# Substitutions in a nanobody against a DUF3368 protein

The target was a DUF3368 domain-containing protein from Cyanophyceae.

Target sequence: MIVVSDTSPITNLAAVNQLTLLHQLYGTIIIPQAVYEEMASLGYAVPGTIEIMTLSWIETRPVTQQNQVNQLLNKLDRGESEGIILALELGADILILDERKGRKVAQSLGLNITGILGLLLEAKQKELIMNIKPIVDQLILKAEFRISETLYRKVLTIAGE

Starting nanobody, numbered sequentially: EVQLQASGGGLVQAGGSLRLSCAASGRTSDIKAMAWFRQAPGKEREFVTAIGWSGNITSYTDSVKGRFTISRDNAKNTVYLEMNSLKPEDTAVYYCATANLSAPSYWSSGALYDYWGQGTQVTVSS

Computed backbone of the complex, before any changes:
Amino acid sequence: MIVVSDTSPITNLAAVNQLTLLHQLYGTIIIPQAVYEEMASLGYAVPGTIEIMTLSWIETRPVTQQNQVNQLLNKLDRGESEGIILALELGADILILDERKGRKVAQSLGLNITGILGLLLEAKQKELIMNIKPIVDQLILKAEFRISETLYRKVLTIAGE
Amino acid sequence: EVQLQASGGGLVQAGGSLRLSCAASGRTSDIKAMAWFRQAPGKEREFVTAIGWSGNITSYTDSVKGRFTISRDNAKNTVYLEMNSLKPEDTAVYYCATANLSAPSYWSSGALYDYWGQGTQVTVSS
């Protein structure tokens, strides 16, 4: 299984001490060089920075098709653009991406995408966590994760909580 | 904001075949999965099959495995259900549905699906 992630899923999960869920769900996670550089340039202020530098199951890969990255930059930031193009280059099974515009572009290119809420649901179904609500509430409080009341209630209903 | 039009139902003899289609319109860019559910008279709606809107992942309820095939045409925003070797117990109204949240382990749960079609009747006579 090949899984590529953008920045915010990593920083959000690290902020609530749930980064290991990515390993448990997917095994190895691949991040584009731009995501690594973005996090490394901010240092200790960004949750997950040490982990991307030290964990063997988080791999960094450069994007070779930079002209395709450049074509996306008028719509998306570099991390998202590199995440999408890297996912295409690797034939990724999953791209983890939460930002709305990036998700729409990725889907139009045929990529299979998921976000934090979807992966928490999968984690509960696989019994890696008992409840998603405490984690979602911590994401909202500690990671400044933004979610509409409608989507919050929907995710909890799906989870049976 | 997504409208779903299911079609292709009808009357068929046991052992026969039908092909259902479900065309999506409106804000289709958010679709992550599409599914078919069915409801027989006097029974609860049940999951039949689902397909991811990208990739090659499908799921089938056990009673239809090997007989039903789901497929998609993203250019037409349409999914198809090829139903072969039909049995009288397949008689039901078949509903298509779309989900905007990517959670493949929950494809069999009706709560995942945001938008539902009006349904198409399939009747299998013995």

All structures and substitution effects described here were computed rather than measured.

## 1. Y to H at position 106

In the nanobody's CDR3, Y106 lay against target L121, Q125 and I158 and hydrogen-bonded to the L121 backbone. With histidine, predicted affinity decreased sharply, and the starting design remained the baseline. No reliable pose emerged; the smaller, more polar ring probably covered this largely hydrophobic patch poorly.

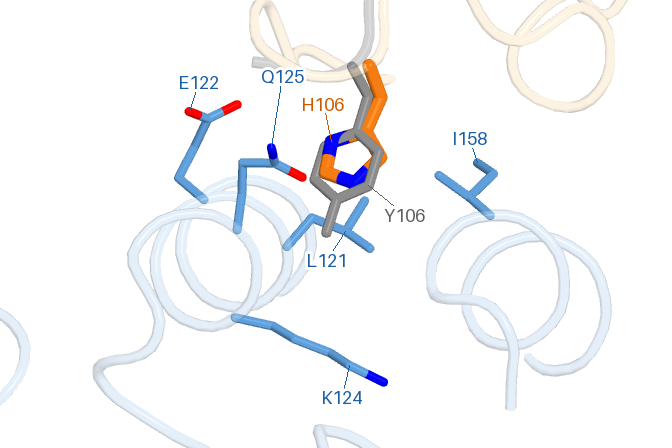
Y to H at position 106 near target L121, Q125 and I158, with the old side chain gray, the new one orange and target residues blue. Throughout, dashed lines are the polar contacts of just the one model drawn; the text counts only contacts that most of the models share.

## 2. T to I at position 28, P to L at 104, A to S at 111

Binder T28 grazed target Q107, while P104 rested on target E122 and A111 on target I158. The variant ranked far worse and was dropped. Its placement was uncertain, and no single substitution could be blamed.

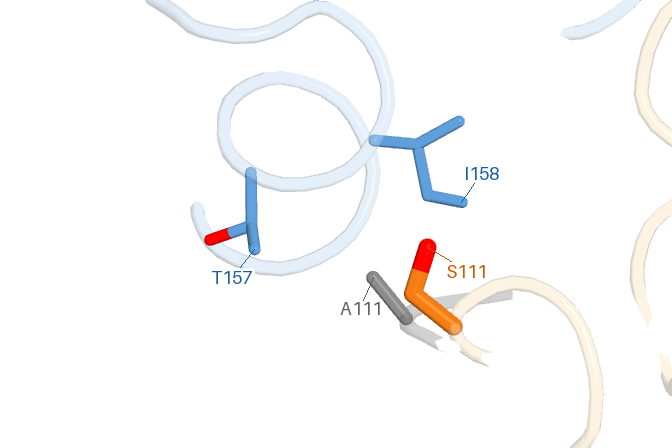
A to S at position 111, near target T157 and I158.

## 3. T to L at position 28, I to S at 31, S to I at 102

Binder T28 brushed target Q107, to which the I31 backbone hydrogen-bonded. Binder S102 bonded to the target's I113 backbone and touched T114. Predicted binding was greatly reduced, so the baseline stood. Without a dependable pose, the cause remained unresolved.

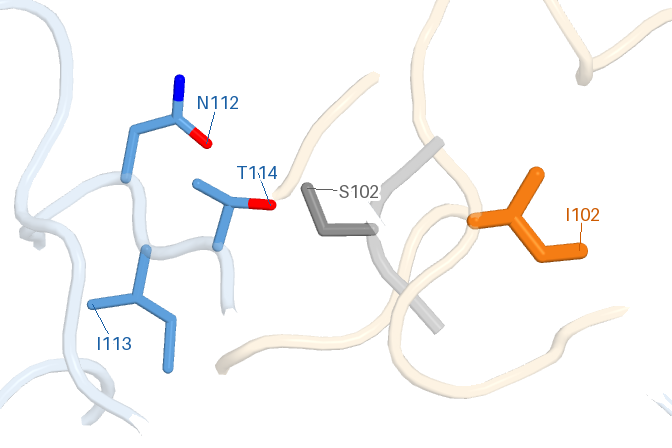
S to I at position 102, overlaid on the earlier pose beside target N112, I113 and T114.

## 4. K to I at position 32

K32 in CDR1 hydrogen-bonded to target Q107 and leaned on I113, but sat near the target's positively charged R103. Predicted affinity increased greatly, making this variant the baseline.

Isoleucine kept the I113 contact, and probably helped by removing charge repulsion while suiting a hydrophobic neighbor. Binder D30 gained a salt bridge with target R100, although binder R27 also approached that like charge. In CDR2, W53 gained a hydrogen bond to the target backbone as S54 lost one.

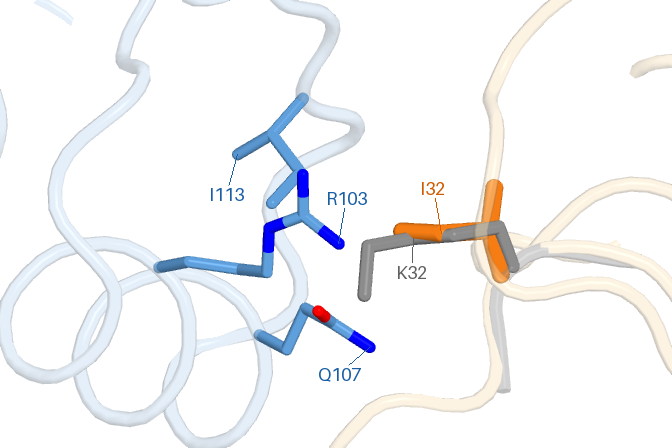
K to I at position 32, beside target R103, Q107 and I113.

## 5. S to G at position 54, Y to Q at 106, L to R at 112

Binder S54 hydrogen-bonded to target N112, and Y106 covered the target's L121 patch. Binder L112 touched target I158 and bonded through its backbone to K154. The modelled interaction became much weaker, and the variant was discarded. No pose was trustworthy, but losing the aromatic ring and placing arginine near target K154 were plausible costs.

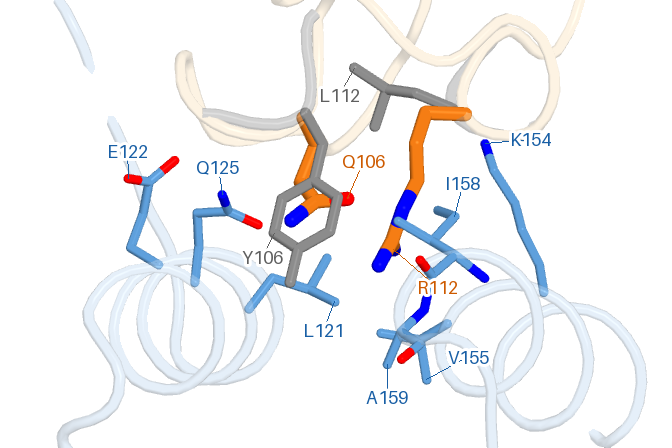
Y to Q at position 106 and L to R at 112, overlaid on the earlier pose near target L121, K154 and I158.

## 6. G to S at position 52, S to N at 109, G to P at 110

None of these binder residues had consistently touched the target. The variant was predicted to bind better, and all three substitutions were carried forward.

S52 just reached target N112, N109 skimmed target I158, and P110 made no stable contact. Binder L101 gained packing against target L121, while W53 and S54 each lost a hydrogen bond. These contacts explained little; proline may have steadied CDR3, but its effect was not isolated.

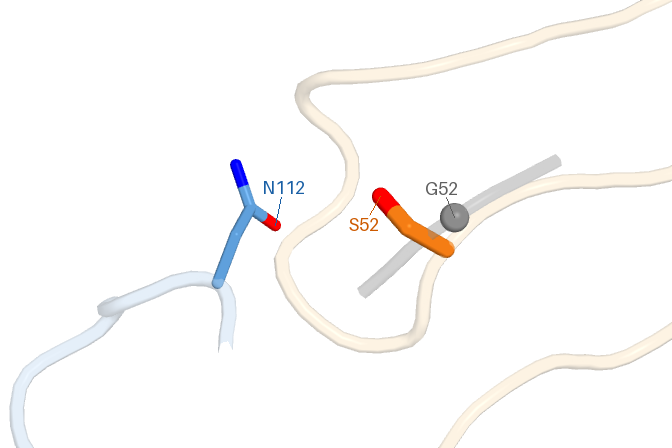
G to S at position 52, beside target N112.

## 7. N to Y at position 100, S to A at 102, S to G at 105

Binder N100 lightly touched target R103 and K154. S102 hydrogen-bonded to the target's I113 backbone, and S105 to target E122. Predicted affinity fell steeply, leaving the baseline in place.

Y100 only grazed target K154, A102 bonded through its backbone to target T114, and G105 no longer held target E122. Binder L101 and A103 also left target L121. Removing both serine hydroxyls may have loosened the loop.

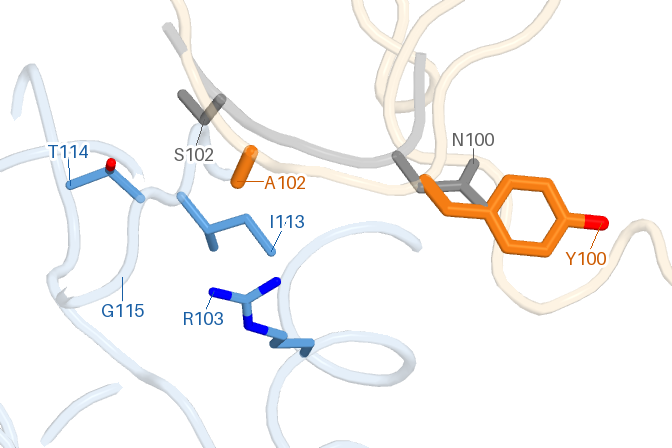
S to A at position 102 and N to Y at 100, near target R103, I113 and T114.

## 8. D to L at position 30, I to Y at 32, S to K at 52

Binder D30 formed the salt bridge with target R100, while I32 met target I113 and S52 brushed target N112. This combination ranked far worse and was set aside.

L30 lay against target K104, Y32 against target R103 and I113, and K52 against target N112. The extra packing apparently could not offset losing the salt bridge and binder S54's hydrogen bond to N112.

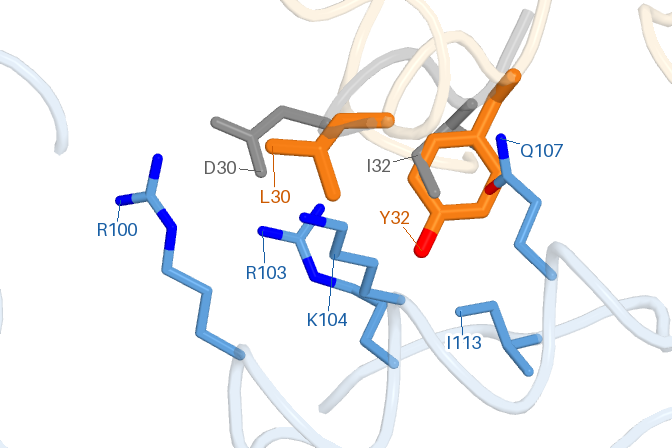
I to Y at position 32 and D to L at 30, near target R100, R103, K104 and I113.

## 9. I to S at position 57

I57 in CDR2 made only glancing contact with target N112. Predicted binding was essentially unchanged, and the baseline stayed. Serine had no lasting contact, suggesting a peripheral position.

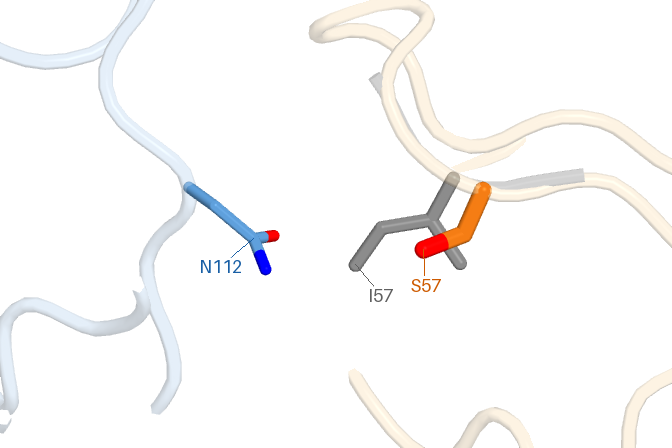
I to S at position 57, near target N112.

## 10. A to L at position 103

Binder A103 sat against target L121. The leucine variant was predicted to bind much worse and was not kept. It reached target G118 as well as L121, but CDR1 lost contacts with target R100, K104 and Q107. The larger side chain may have tilted the nanobody, trading distant interactions for local packing.

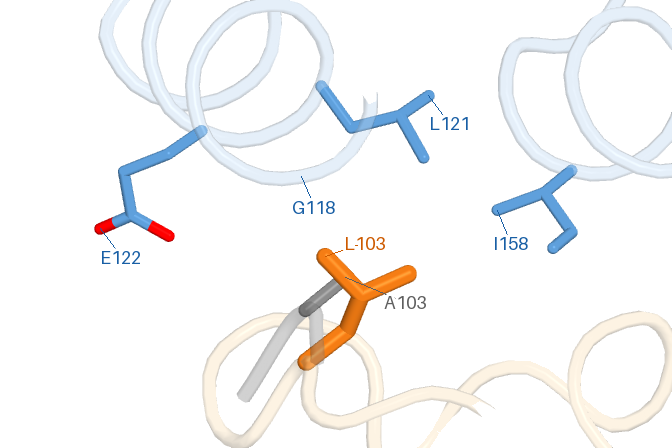
A to L at position 103, near target G118 and L121.

## 11. Y to F at position 106

Binder Y106 covered target L121, Q125 and I158, hydrogen-bonding to the backbones of the first two. The variant ranked about level with the baseline, which kept tyrosine. Phenylalanine lost those bonds but preserved the packing. Together with the histidine result, this suggested that the hydrophobic ring mattered more than the hydroxyl.

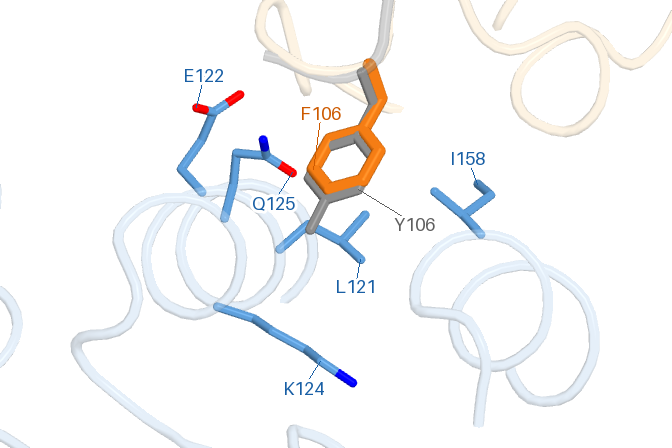
Y to F at position 106, against target L121, Q125 and I158.

## 12. S to Y at position 102

Binder S102 hydrogen-bonded to the target's I113 backbone and contacted T114. Predicted binding was improved, and this variant became the baseline.

Tyrosine gave up that bond but spread across target I94, N112, I113 and T114. Binder T28 and W53 gained hydrogen bonds with target Q107, although D30 lost its salt bridge and L101 left target L121. The broader aromatic packing probably outweighed these losses.

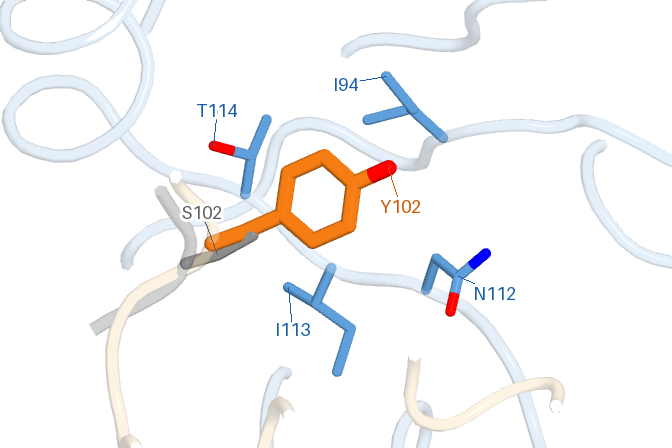
S to Y at position 102, against target I94, N112, I113 and T114.

## 13. I to Y at position 31, N to H at 56, S to T at 105

The binder's I31 backbone hydrogen-bonded to target Q107, N56 to target N112, and S105 to target E122. A large decrease in predicted affinity left the baseline as it was.

T105 preserved the E122 bonds, whereas Y31 and H56 lost their hydrogen bonds and binder Y102 slipped off target N112. This hinted at positions 31 and 56 without isolating either.

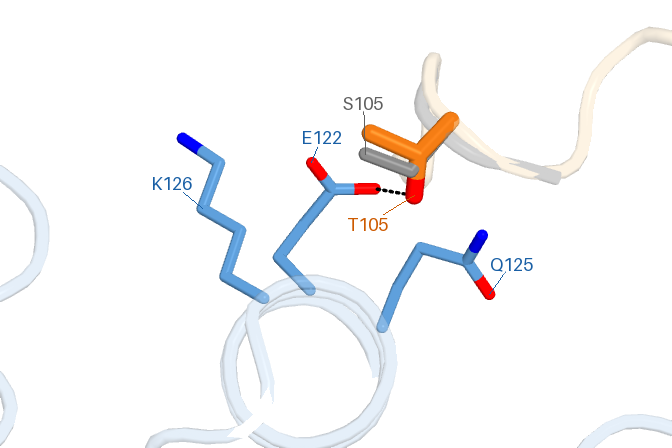
S to T at position 105, near target E122, Q125 and K126.

## 14. N to R at position 100

Binder N100 sat at the edge of target R103 and K154. The modelled interaction was about as strong as before, and the substitution was not adopted. Arginine merely skimmed target R103 and L151, while binder A111 took over L112's contacts with target K154 and I158. Neither side chain at position 100 seemed to contribute much.

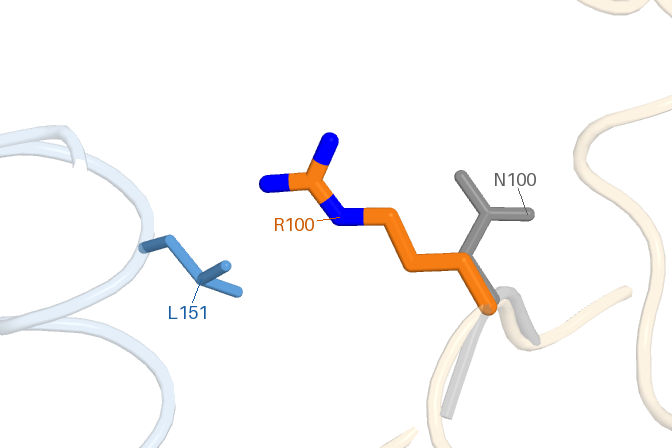
N to R at position 100, near target L151.

## 15. T to I at position 28

Binder T28 hydrogen-bonded through its backbone to target Q107. Predicted affinity hardly moved, so threonine stayed. Isoleucine kept the same bond, presumably because it did not involve the side chain.

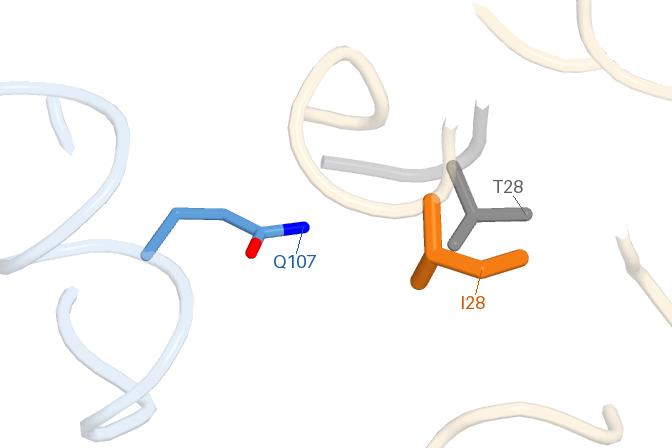
T to I at position 28, beside target Q107.

## 16. D to P at position 30, N to D at 56, P to I at 104

Binder D30 now only brushed target K104 and Q107, while N56 hydrogen-bonded to target N112 and P104 rested on target E122. Predicted binding was much reduced, and the variant was rejected.

P30 contacted target R103, K104, Q107 and I113, and the I104 backbone bonded to target E122. However, D56 let go of target N112, and binder T28, S29 and L101 lost contacts. Adding one proline and removing another may have reshaped both loops.

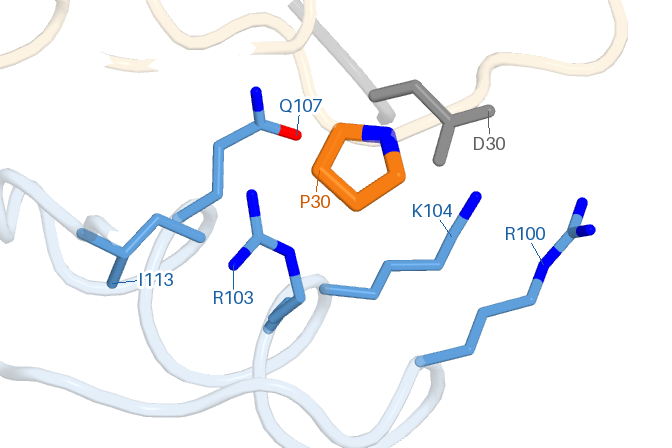
D to P at position 30, near target R103, K104, Q107 and I113.

## The final design and what the predictions favored

Variant 12 was the best design, ranking far better than the start, with a confidently predicted interface. It carried K to I at position 32, G to S at 52, S to Y at 102, S to N at 109 and G to P at 110.

Final sequence: EVQLQASGGGLVQAGGSLRLSCAASGRTSDIIAMAWFRQAPGKEREFVTAISWSGNITSYTDSVKGRFTISRDNAKNTVYLEMNSLKPEDTAVYYCATANLYAPSYWSNPALYDYWGQGTQVTVSS

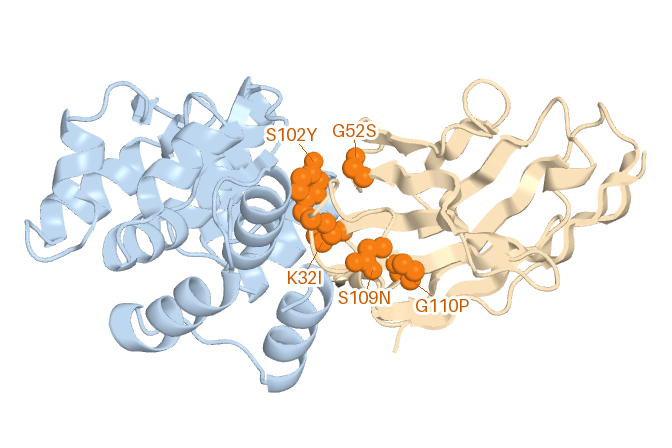
The final complex, with the target pale blue, the binder pale orange and substituted side chains as orange spheres.

Around target I113, the predictions favored an uncharged, aliphatic side chain at binder position 32 and a broad aromatic one at 102. At target L121 and I158, they favored a hydrophobic ring at 106, with small alanine at 103 beside L121. Binder S52, N109 and P110 were supported only as a group.

Polar contacts framed this packing: the CDR1 backbone and W53 held target Q107, binder S54 and N56 held target N112, the hydroxyl at 105 held target E122, and binder D114 paired with target K154. Binder positions 28, 57 and 100 tolerated the single substitutions tried, without benefit.

The predictions argued against lysine at 32, leucine at 103, histidine at 106, and combinations that stripped hydrogen bonds from target Q107, N112 or E122 in exchange for bulkier side chains.